The target was a dodecin domain-containing protein.

Target sequence used: MTQGTPLPRGREHRMSNHTYRVTEVVGTSPDGVDQAVRNAVTRASQTLRKLDWFEVTQVRGQIEDGQVAHWQVGLKLGFRLEESD

Starting nanobody, with both chains numbered sequentially from the first residue shown: QVQLVESGGGVVQPGRSLRLSCAASGSTSSIDLMGWYRQAPGKQRELVASIIAANGGTNYADSVKGRFTISRDNSKNTMYLQMNSLKPEDTAVYYCYALRLRLRSSGKIESHYYWGQGTQVTVSS

Predicted complex (target, then binder):
């Protein structure tokens, strides 16, 4: 029983004709959810090519003194496979 | 662009409930995360709750877990915060927010935060 993951924001052109390697990562940052996402995408893109889409799957915060000290943001990243693999 | 308008704040006695609404308009289909922050007089703004657009996953500050529930009605582009068992320490201006993230062709992530104007909640004994 297989359920397809909706493809959220990003570069959506031509996605229906492609196969993707999906990698799950957690980005972290003290500076916000958006910076945590940037950190994760930047690091993952150092070793994988053709990032076409992402999906935010989890948002957590490490709390200190009633404030969020550090964000932890879970992501699915879709890297397009260009060959017949 | 996204515009957010809060409503539902007011003055209530301890132990009572309120339901806040955040109506979103504009390019709302591109929002990745929505939620609520609050700011009490003389304090820094603190996270209350968030909800993930893609899967409905929620996160809550420890101080409100079990008492507050965040939810979203996609047919109305509206997010809610149900606040039960209110305490004087819940007194604050409550702000809804939304985060839009876009993956550009360059590979960079572009982000925009949108904030409402705030709605006052006062819990007085």
């Amino acid at each position: 029983m297989t359920q397809g993951t909706p493809l959220p924001r990003g570069r959506e052109h031509r996605m229906s004709n492609h196969t993707y390697r999906v990698t799950e990562v957690v980005g972290t940052s003290p500076d916000g959810v958006d910076q945590a996402v940037r950190n994760a995408v930047t690091r993952a893109s150092q070793t994988l090519r053709k990032l076409d889409w992402f999906e935010v799957t989890q948002v957590r915060g490490q709390i200190e003194d009633g404030q969020v000290a550090h964000w932890q943001v879970g992501l699915k990243l879709g890297f397009r496979l260009e060959e017949s693999d | 662009q996204v515009q957010l308008v809060e409503s539902g704040g007011g003055v209530v006695q301890p132990g009572r409930s309120l339901r806040l609404s955040c109506a979103a308009s504009g390019s709302t289909s591109s929002i990745d995360l929505m939620g609520w922050y609050r700011q009490a007089p003389g304090k820094q703004r603190e996270l209350v709750a968030s909800i993930i657009a893609a899967n409905g996953g929620t996160n809550y500050a420890d101080s409100v877990k079990g008492r507050f529930t965040i939810s979203r009605d996609n047919s109305k582009n509206t997010m809610y915060l149900q606040m039960n068992s209110l305490k004087p320490e819940d007194t604050a201006v409550y702000y809804c927010y939304a985060l839009r993230l876009r993956l550009r062709s360059s590979g960079k992530i572009e982000s925009h935060y949108y904030w409402g104007q705030g709605t006052q909640v006062t819990v007085s004994s």

No binding was measured; every structure and every effect described here was computed by a structure prediction model.

## Y113G

The first mutant replaced Tyr113, in CDR3 of the starting nanobody, with glycine. It scored far below the parent, which was kept. In the parent, Tyr113 hydrogen-bonded to the target's Asp34, a helix residue, and also lay against it. Glycine has no side chain with which to do either, and the model no longer placed the mutant dependably on the target. Loss of both the polar group and the aromatic ring probably accounts for the predicted drop, though this replacement cannot separate the two.

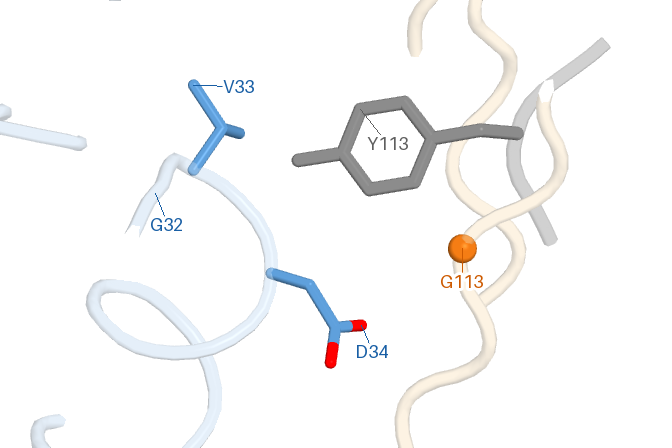
Close-up of Y113G, with the old side chain in gray, the new one in orange, and the target's Gly32, Val33 and Asp34 in blue. In every panel, a dashed line is a polar contact in that particular model; the text goes by what most predictions agree on, which may be fewer bonds.

## T28Q/S30E

Two CDR1 residues were replaced together, Thr28 with glutamine and Ser30 with glutamate. The mutant scored about level with the parent and was not carried forward. Neither Thr28 nor Gln28 held a steady contact with the target. Residue 30 touched the target's Arg9 before and after, and its hydrogen bond there came from the binder's backbone, which may be why a new side chain mattered little. The unchanged Asp32 gained a salt bridge with Arg9, and the backbone of Arg45 gained a hydrogen bond to the target's Gln67. Neither gain was accompanied by a better score, and the contacts do not say why.

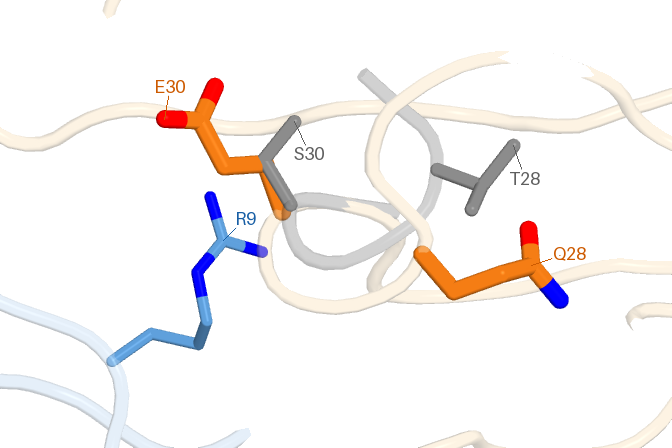
Close-up of T28Q and S30E, with the target's Arg9.

## E110V

Here Glu110, in CDR3, became valine. No real change in affinity was expected: the mutant ranked level with the parent, which stayed in place. Glu110 had only grazed the target's Arg38, and Val110 did the same. A negative charge near an arginine might look valuable, but at this position it formed no salt bridge in the model, so its removal probably cost little.

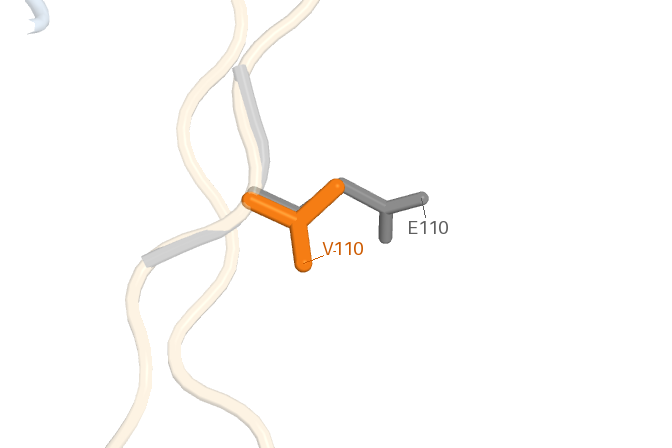
Close-up of E110V, where no target residue is close enough to be drawn.

## K108I/Y113D

This mutant combined two CDR3 replacements, Lys108 with isoleucine and Tyr113 with aspartate. Together they were expected to hurt binding badly, and the parent was retained. Lys108 had no steady partner on the target, whereas Tyr113 had its hydrogen bond and packing with Asp34. Neither new residue could be assigned a trustworthy position. Aspartate would bring a negative charge towards the negatively charged Asp34, a likely source of repulsion. Even so, the two replacements were made together, and the share owed to K108I is unknown.

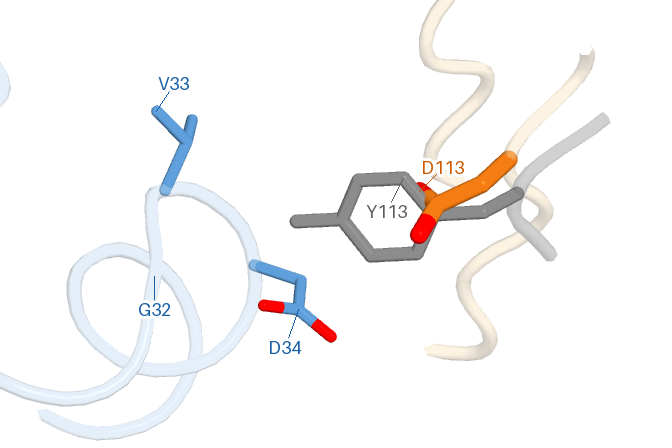
Close-up of Y113D, with the target's Gly32, Val33 and Asp34.

## S50Y

Ser50, in CDR2, was replaced with tyrosine. The mutant scored plainly above the parent and became the new parent. Ser50 had made only slight contact with the target's Val59. Tyr50 lay against Val59, Ile63 and Trp71, and its side chain hydrogen-bonded to the backbone of Val59. A large aromatic residue with a polar group suits a site that offers both nonpolar surface and exposed backbone, which is the likely reason for the predicted gain. Nearby, Leu47 of the binder exchanged packing on Val68 for packing on Ile63, while Asp32 formed a salt bridge with Arg9 and touched Val56.

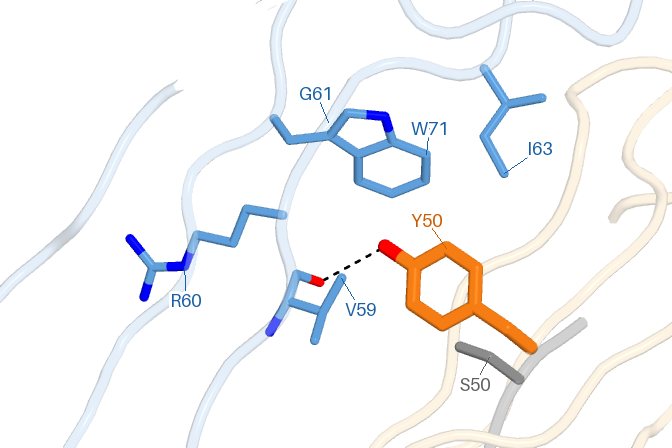
Close-up of S50Y, with the target's Val59, Arg60, Gly61, Ile63 and Trp71.

## D32R

In CDR1, Asp32 was replaced with arginine on the Tyr50 parent. This single replacement was expected to reduce affinity sharply, so Asp32 stayed. In the parent, Asp32 formed a salt bridge with the target's Arg9 and packed against Arg9 and Val56. Arginine reverses the charge, so that salt bridge could not be kept, and its loss may have contributed. Because the model gave no reliable placement for the mutant, the contacts of Arg32 in this setting remain unknown.

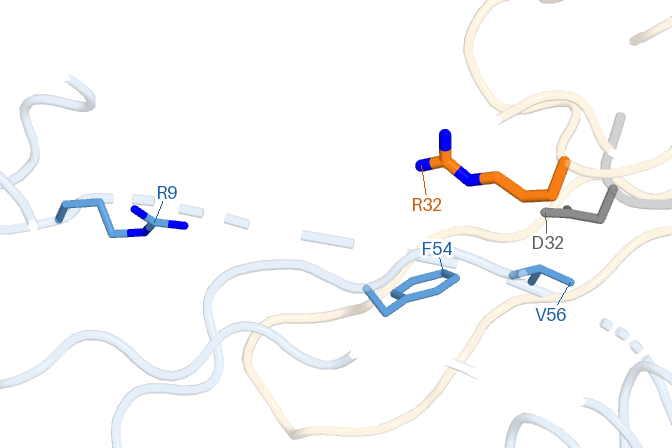
Close-up of D32R, with the target's Arg9, Phe54 and Val56.

## L99F

Leu99, in CDR3, gave way to phenylalanine. The result fell far below the parent, which was not displaced. Leu99 had packed on Val33 and Asp34 of the target helix. Phenylalanine is also hydrophobic, so a loss of nonpolar character cannot be the explanation. Its larger, flat ring may not have fitted where leucine did, but with no dependable pose for the mutant, this remains a guess.

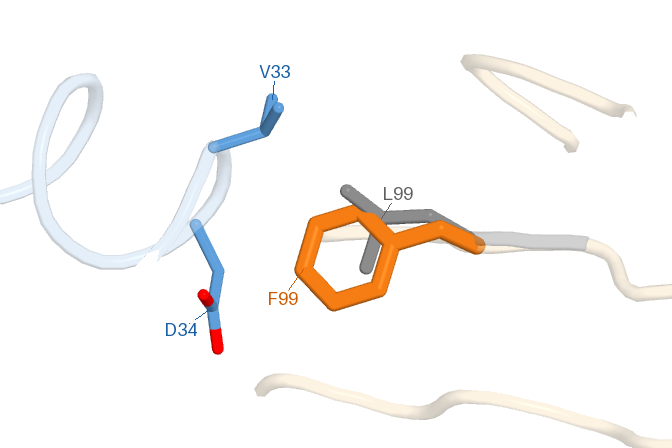
Close-up of L99F, with the variant laid onto the earlier design's pose beside the target's Val33 and Asp34.

## A53W/S105W

Tryptophan was introduced at two places at once, replacing Ala53 in CDR2 and Ser105 in CDR3. The pair was expected to hurt binding severely, and the parent remained as it was. Ala53 had no steady contact with the target, while the backbone of Ser105 hydrogen-bonded to the target's Arg11. Tryptophan is far bulkier than either original residue, and crowding is a plausible cause of the lost pose. Which of the two did the damage, or whether both did, cannot be told.

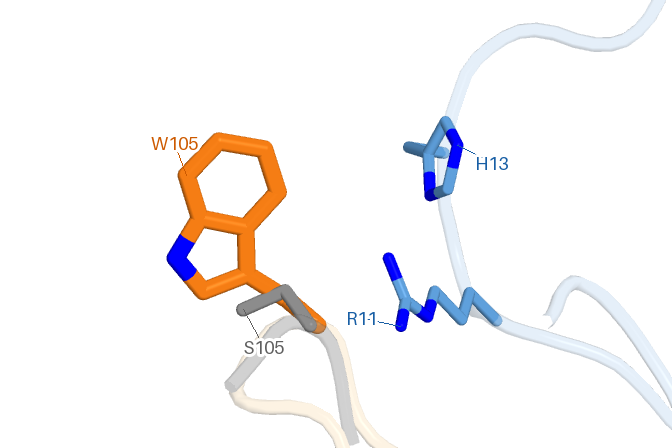
Close-up of S105W, with the target's Arg11 and His13.

## A54K/R104Y

Ala54 in CDR2 became lysine and Arg104 in CDR3 became tyrosine. The double mutant scored far below the parent and was set aside. Lys54 still packed on the target's Glu55, as Ala54 had, and Tyr104 gained contacts with Gln3 and Pro6 where Arg104 had only skimmed Arg11. The binder as a whole shifted, however. Tyr50 lost its packing on Ile63 and Trp71, although it gained a hydrogen bond to the backbone of Arg60, and Leu47 lost a backbone-to-backbone hydrogen bond with Gly66. New backbone bonds from Ser29 and Ile31 to Arg11 did not make up the difference. The lost nonpolar packing probably mattered, but neither replacement can be singled out.

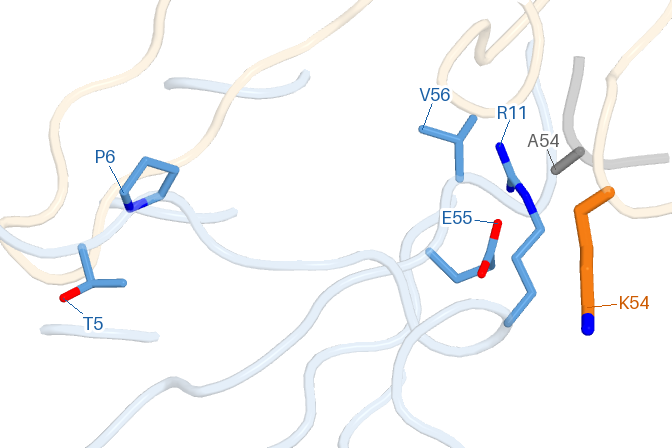
Close-up of A54K, with the target's Thr5, Pro6, Arg11, Glu55 and Val56.

## T28I/D32R

Arginine was tried again at position 32 of CDR1, this time with Thr28 replaced by isoleucine. The combination was expected to enhance affinity by a large margin, and it became the new parent. Arg32 gave up the salt bridge with Arg9 that Asp32 had made. Its side chain instead hydrogen-bonded to the backbone of Phe54 and packed on Phe54 and Val56, both in the target's strands. Arginine's length and polar end may suit this mix of backbone and nonpolar surface.

Some contacts disappeared: the backbone bonds from Ser30 to Arg9 and from Ser105 to Arg11, and the packing of Leu103 on Gly10. Ile28, like Thr28, had no steady contact with the target. Since D32R alone had scored far lower, the gain belongs to the pair as tested, and the contacts do not show what Ile28 contributed.

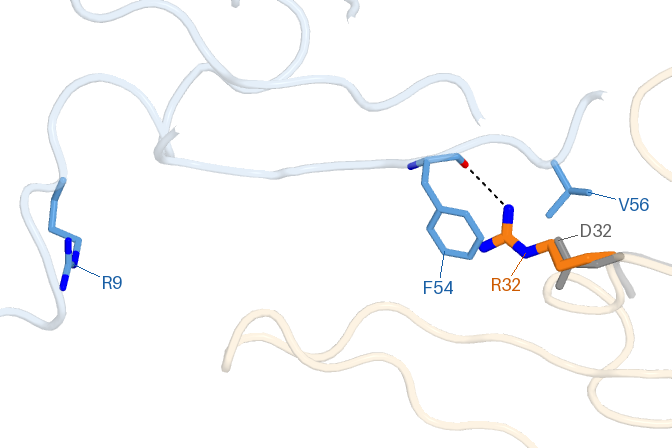
Close-up of D32R, with the target's Arg9, Phe54 and Val56.

## S111D

Ser111, near the end of CDR3, was replaced with aspartate. Affinity was expected to fall steeply, and the parent was unchanged. Ser111 had hydrogen-bonded to both Asp34 and Arg38 on the target helix and packed on Asp34. An added negative charge might have suited Arg38, but it would also have sat close to Asp34. Repulsion from Asp34 is the likelier influence, given the result, although the model offered no dependable pose to confirm it.

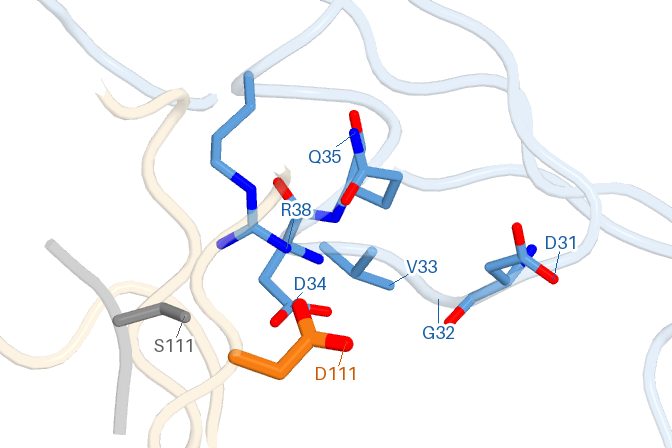
Close-up of S111D, with the variant laid onto the earlier design's pose beside the target's Asp31, Gly32, Val33, Asp34, Gln35 and Arg38.

## L101F/Y113T

Two CDR3 contact residues changed together, Leu101 to phenylalanine and Tyr113 to threonine. The mutant ranked far below the parent, which was kept. Leu101 had packed on Asp34, Val37 and Phe54, and Tyr113 had bonded to and packed on Asp34. Threonine retains a hydroxyl group but lacks the aromatic ring and the reach of tyrosine, which may have weakened the contact with Asp34. The larger ring at position 101 could equally have been at fault, and the paired replacement leaves the question open.

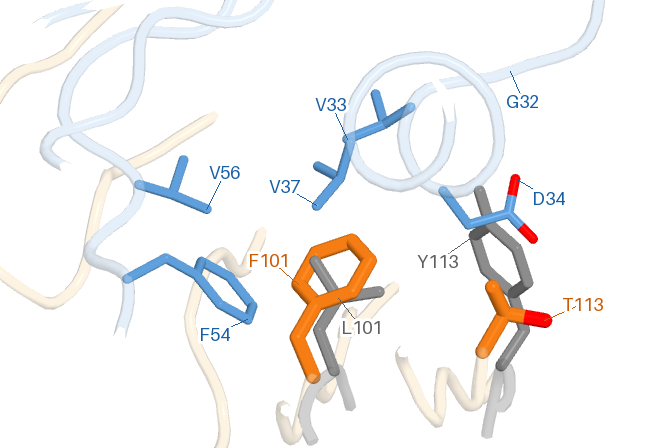
Close-up of L101F and Y113T, with the target's Gly32, Val33, Asp34, Val37, Phe54 and Val56.

## L101R

Leu101 was replaced again, now alone and with arginine. This too was expected to hurt greatly, and leucine was retained. The parent's Leu101 lay against Val37 and Phe54, both nonpolar, as well as Asp34. Arginine might have been drawn to Asp34, but putting a charged group among nonpolar neighbors probably cost more than any such attraction returned. No settled pose emerged for the mutant.

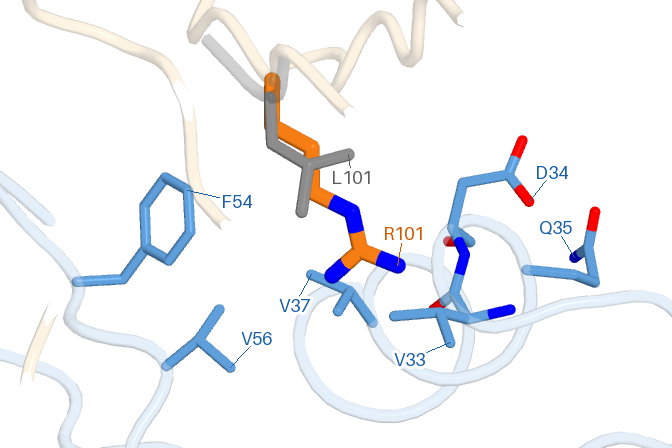
Close-up of L101R, with the variant laid onto the earlier design's pose beside the target's Val33, Asp34, Gln35, Val37, Phe54 and Val56.

## L33N

In CDR1, Leu33 was exchanged for asparagine, a side chain of similar size but polar. The score dropped far below that of the parent, which stood. Leu33 had packed on the target's Val33, one hydrophobic residue against another. Asparagine offers valine no comparable nonpolar contact, and that mismatch probably explains the predicted loss.

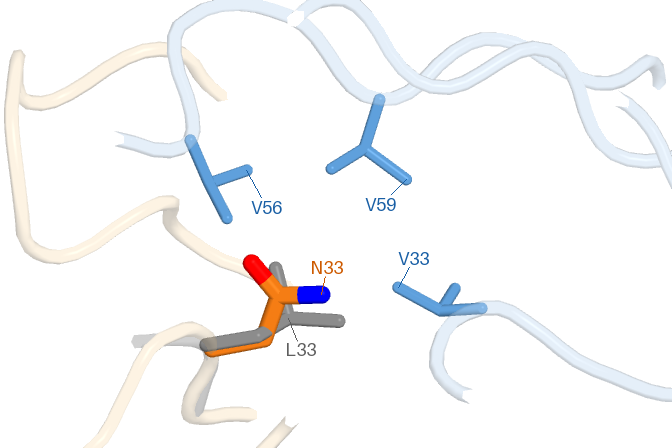
Close-up of L33N, with the variant laid onto the earlier design's pose beside the target's Val33, Val56 and Val59.

## L33V/Y50R

This mutant joined a mild replacement, Leu33 with valine, to a drastic one, Tyr50 with arginine. Together they were expected to reduce affinity strongly, so neither was adopted. Leu33 had packed on the target's Val33. Tyr50 had packed on Val59, Ile63 and Trp71 and hydrogen-bonded to the backbone of Val59. Arginine removes the aromatic ring from that nonpolar group, while valine is merely smaller than leucine. Y50R therefore looks the more disruptive, but the pair was not separated.

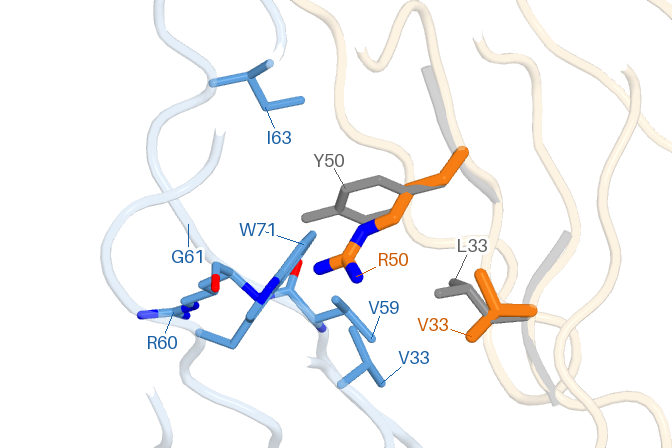
Close-up of L33V and Y50R, with the variant laid onto the earlier design's pose beside the target's Val33, Val59, Arg60, Gly61, Ile63 and Trp71.

## R32N

Arg32, in CDR1, was shortened to asparagine while Ile28 was left in place. The mutant scored far below the parent, and arginine was kept. Asn32 still packed on Phe54 and Val56 but lost the hydrogen bond to the backbone of Phe54, perhaps because it is shorter. Contacts farther away went too: Leu47 with Trp71, Ala61 with Ile63, and the side-chain hydrogen bond from Asn59 to the backbone of Gly61.

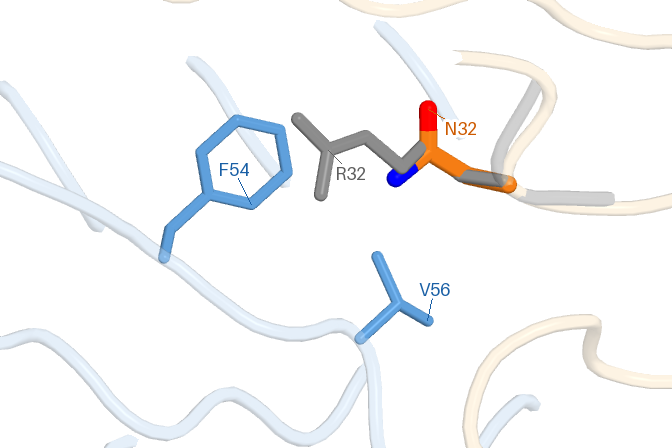
Close-up of R32N, with the target's Phe54 and Val56.

## I109Q

Ile109, in CDR3, was replaced with glutamine. Binding was expected to suffer badly, and the parent was again retained. Ile109 had packed on Val37, Arg38, Val41 and Phe54 of the target. Glutamine is polar and satisfies such largely nonpolar surroundings poorly, the probable reason that no dependable pose was found.

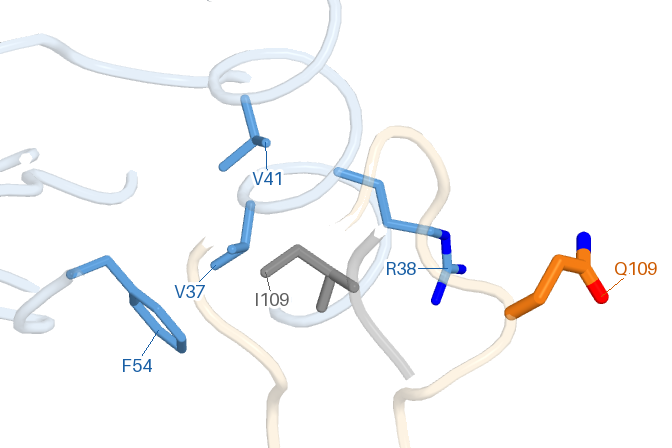
Close-up of I109Q, with the variant laid onto the earlier design's pose beside the target's Val37, Arg38, Val41 and Phe54.

## Final design

The best design overall was the T28I/D32R mutant, which also carried S50Y. It scored far above the starting nanobody.

Final nanobody: QVQLVESGGGVVQPGRSLRLSCAASGSISSIRLMGWYRQAPGKQRELVAYIIAANGGTNYADSVKGRFTISRDNSKNTMYLQMNSLKPEDTAVYYCYALRLRLRSSGKIESHYYWGQGTQVTVSS

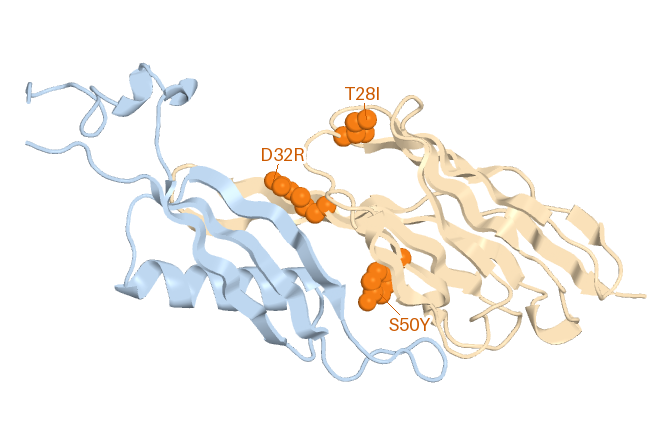
The whole final complex, with the target in pale blue, the binder in pale orange, and the side chains that differ from the start as orange spheres.

## What this target wants from a binder

The predictions favor a CDR3 that sets compact hydrophobic side chains against the target's helix and neighboring strand. Leu99, Leu101 and Ile109 filled this role around Val33, Val37, Val41 and Phe54. A larger ring at 99, arginine at 101 and glutamine at 109 each scored far lower on their own. Phenylalanine at 101 also failed, but only alongside Y113T. In CDR1, Leu33 likewise appeared to need a nonpolar side chain against the target's Val33.

Beside Asp34, the predictions favor small or aromatic residues that can hydrogen-bond without adding negative charge, as Ser111 and Tyr113 did. Aspartate at 111 was strongly disfavored. At 113, glycine failed alone, while aspartate and threonine failed only in combinations.

Position 50 favored tyrosine over serine, facing Val59, Ile63 and Trp71; arginine there was tested only together with L33V. Position 32 favored arginine, which reached the backbone of Phe54, but only with Ile28 present. Without it, D32R scored far below its parent, so the two are best treated as a set.

Positions with little side-chain contact, such as 110, tolerated change but offered no gain. Bulky tryptophans at 53 and 105, and the A54K/R104Y pair, are best avoided as combinations, since their separate effects are unknown.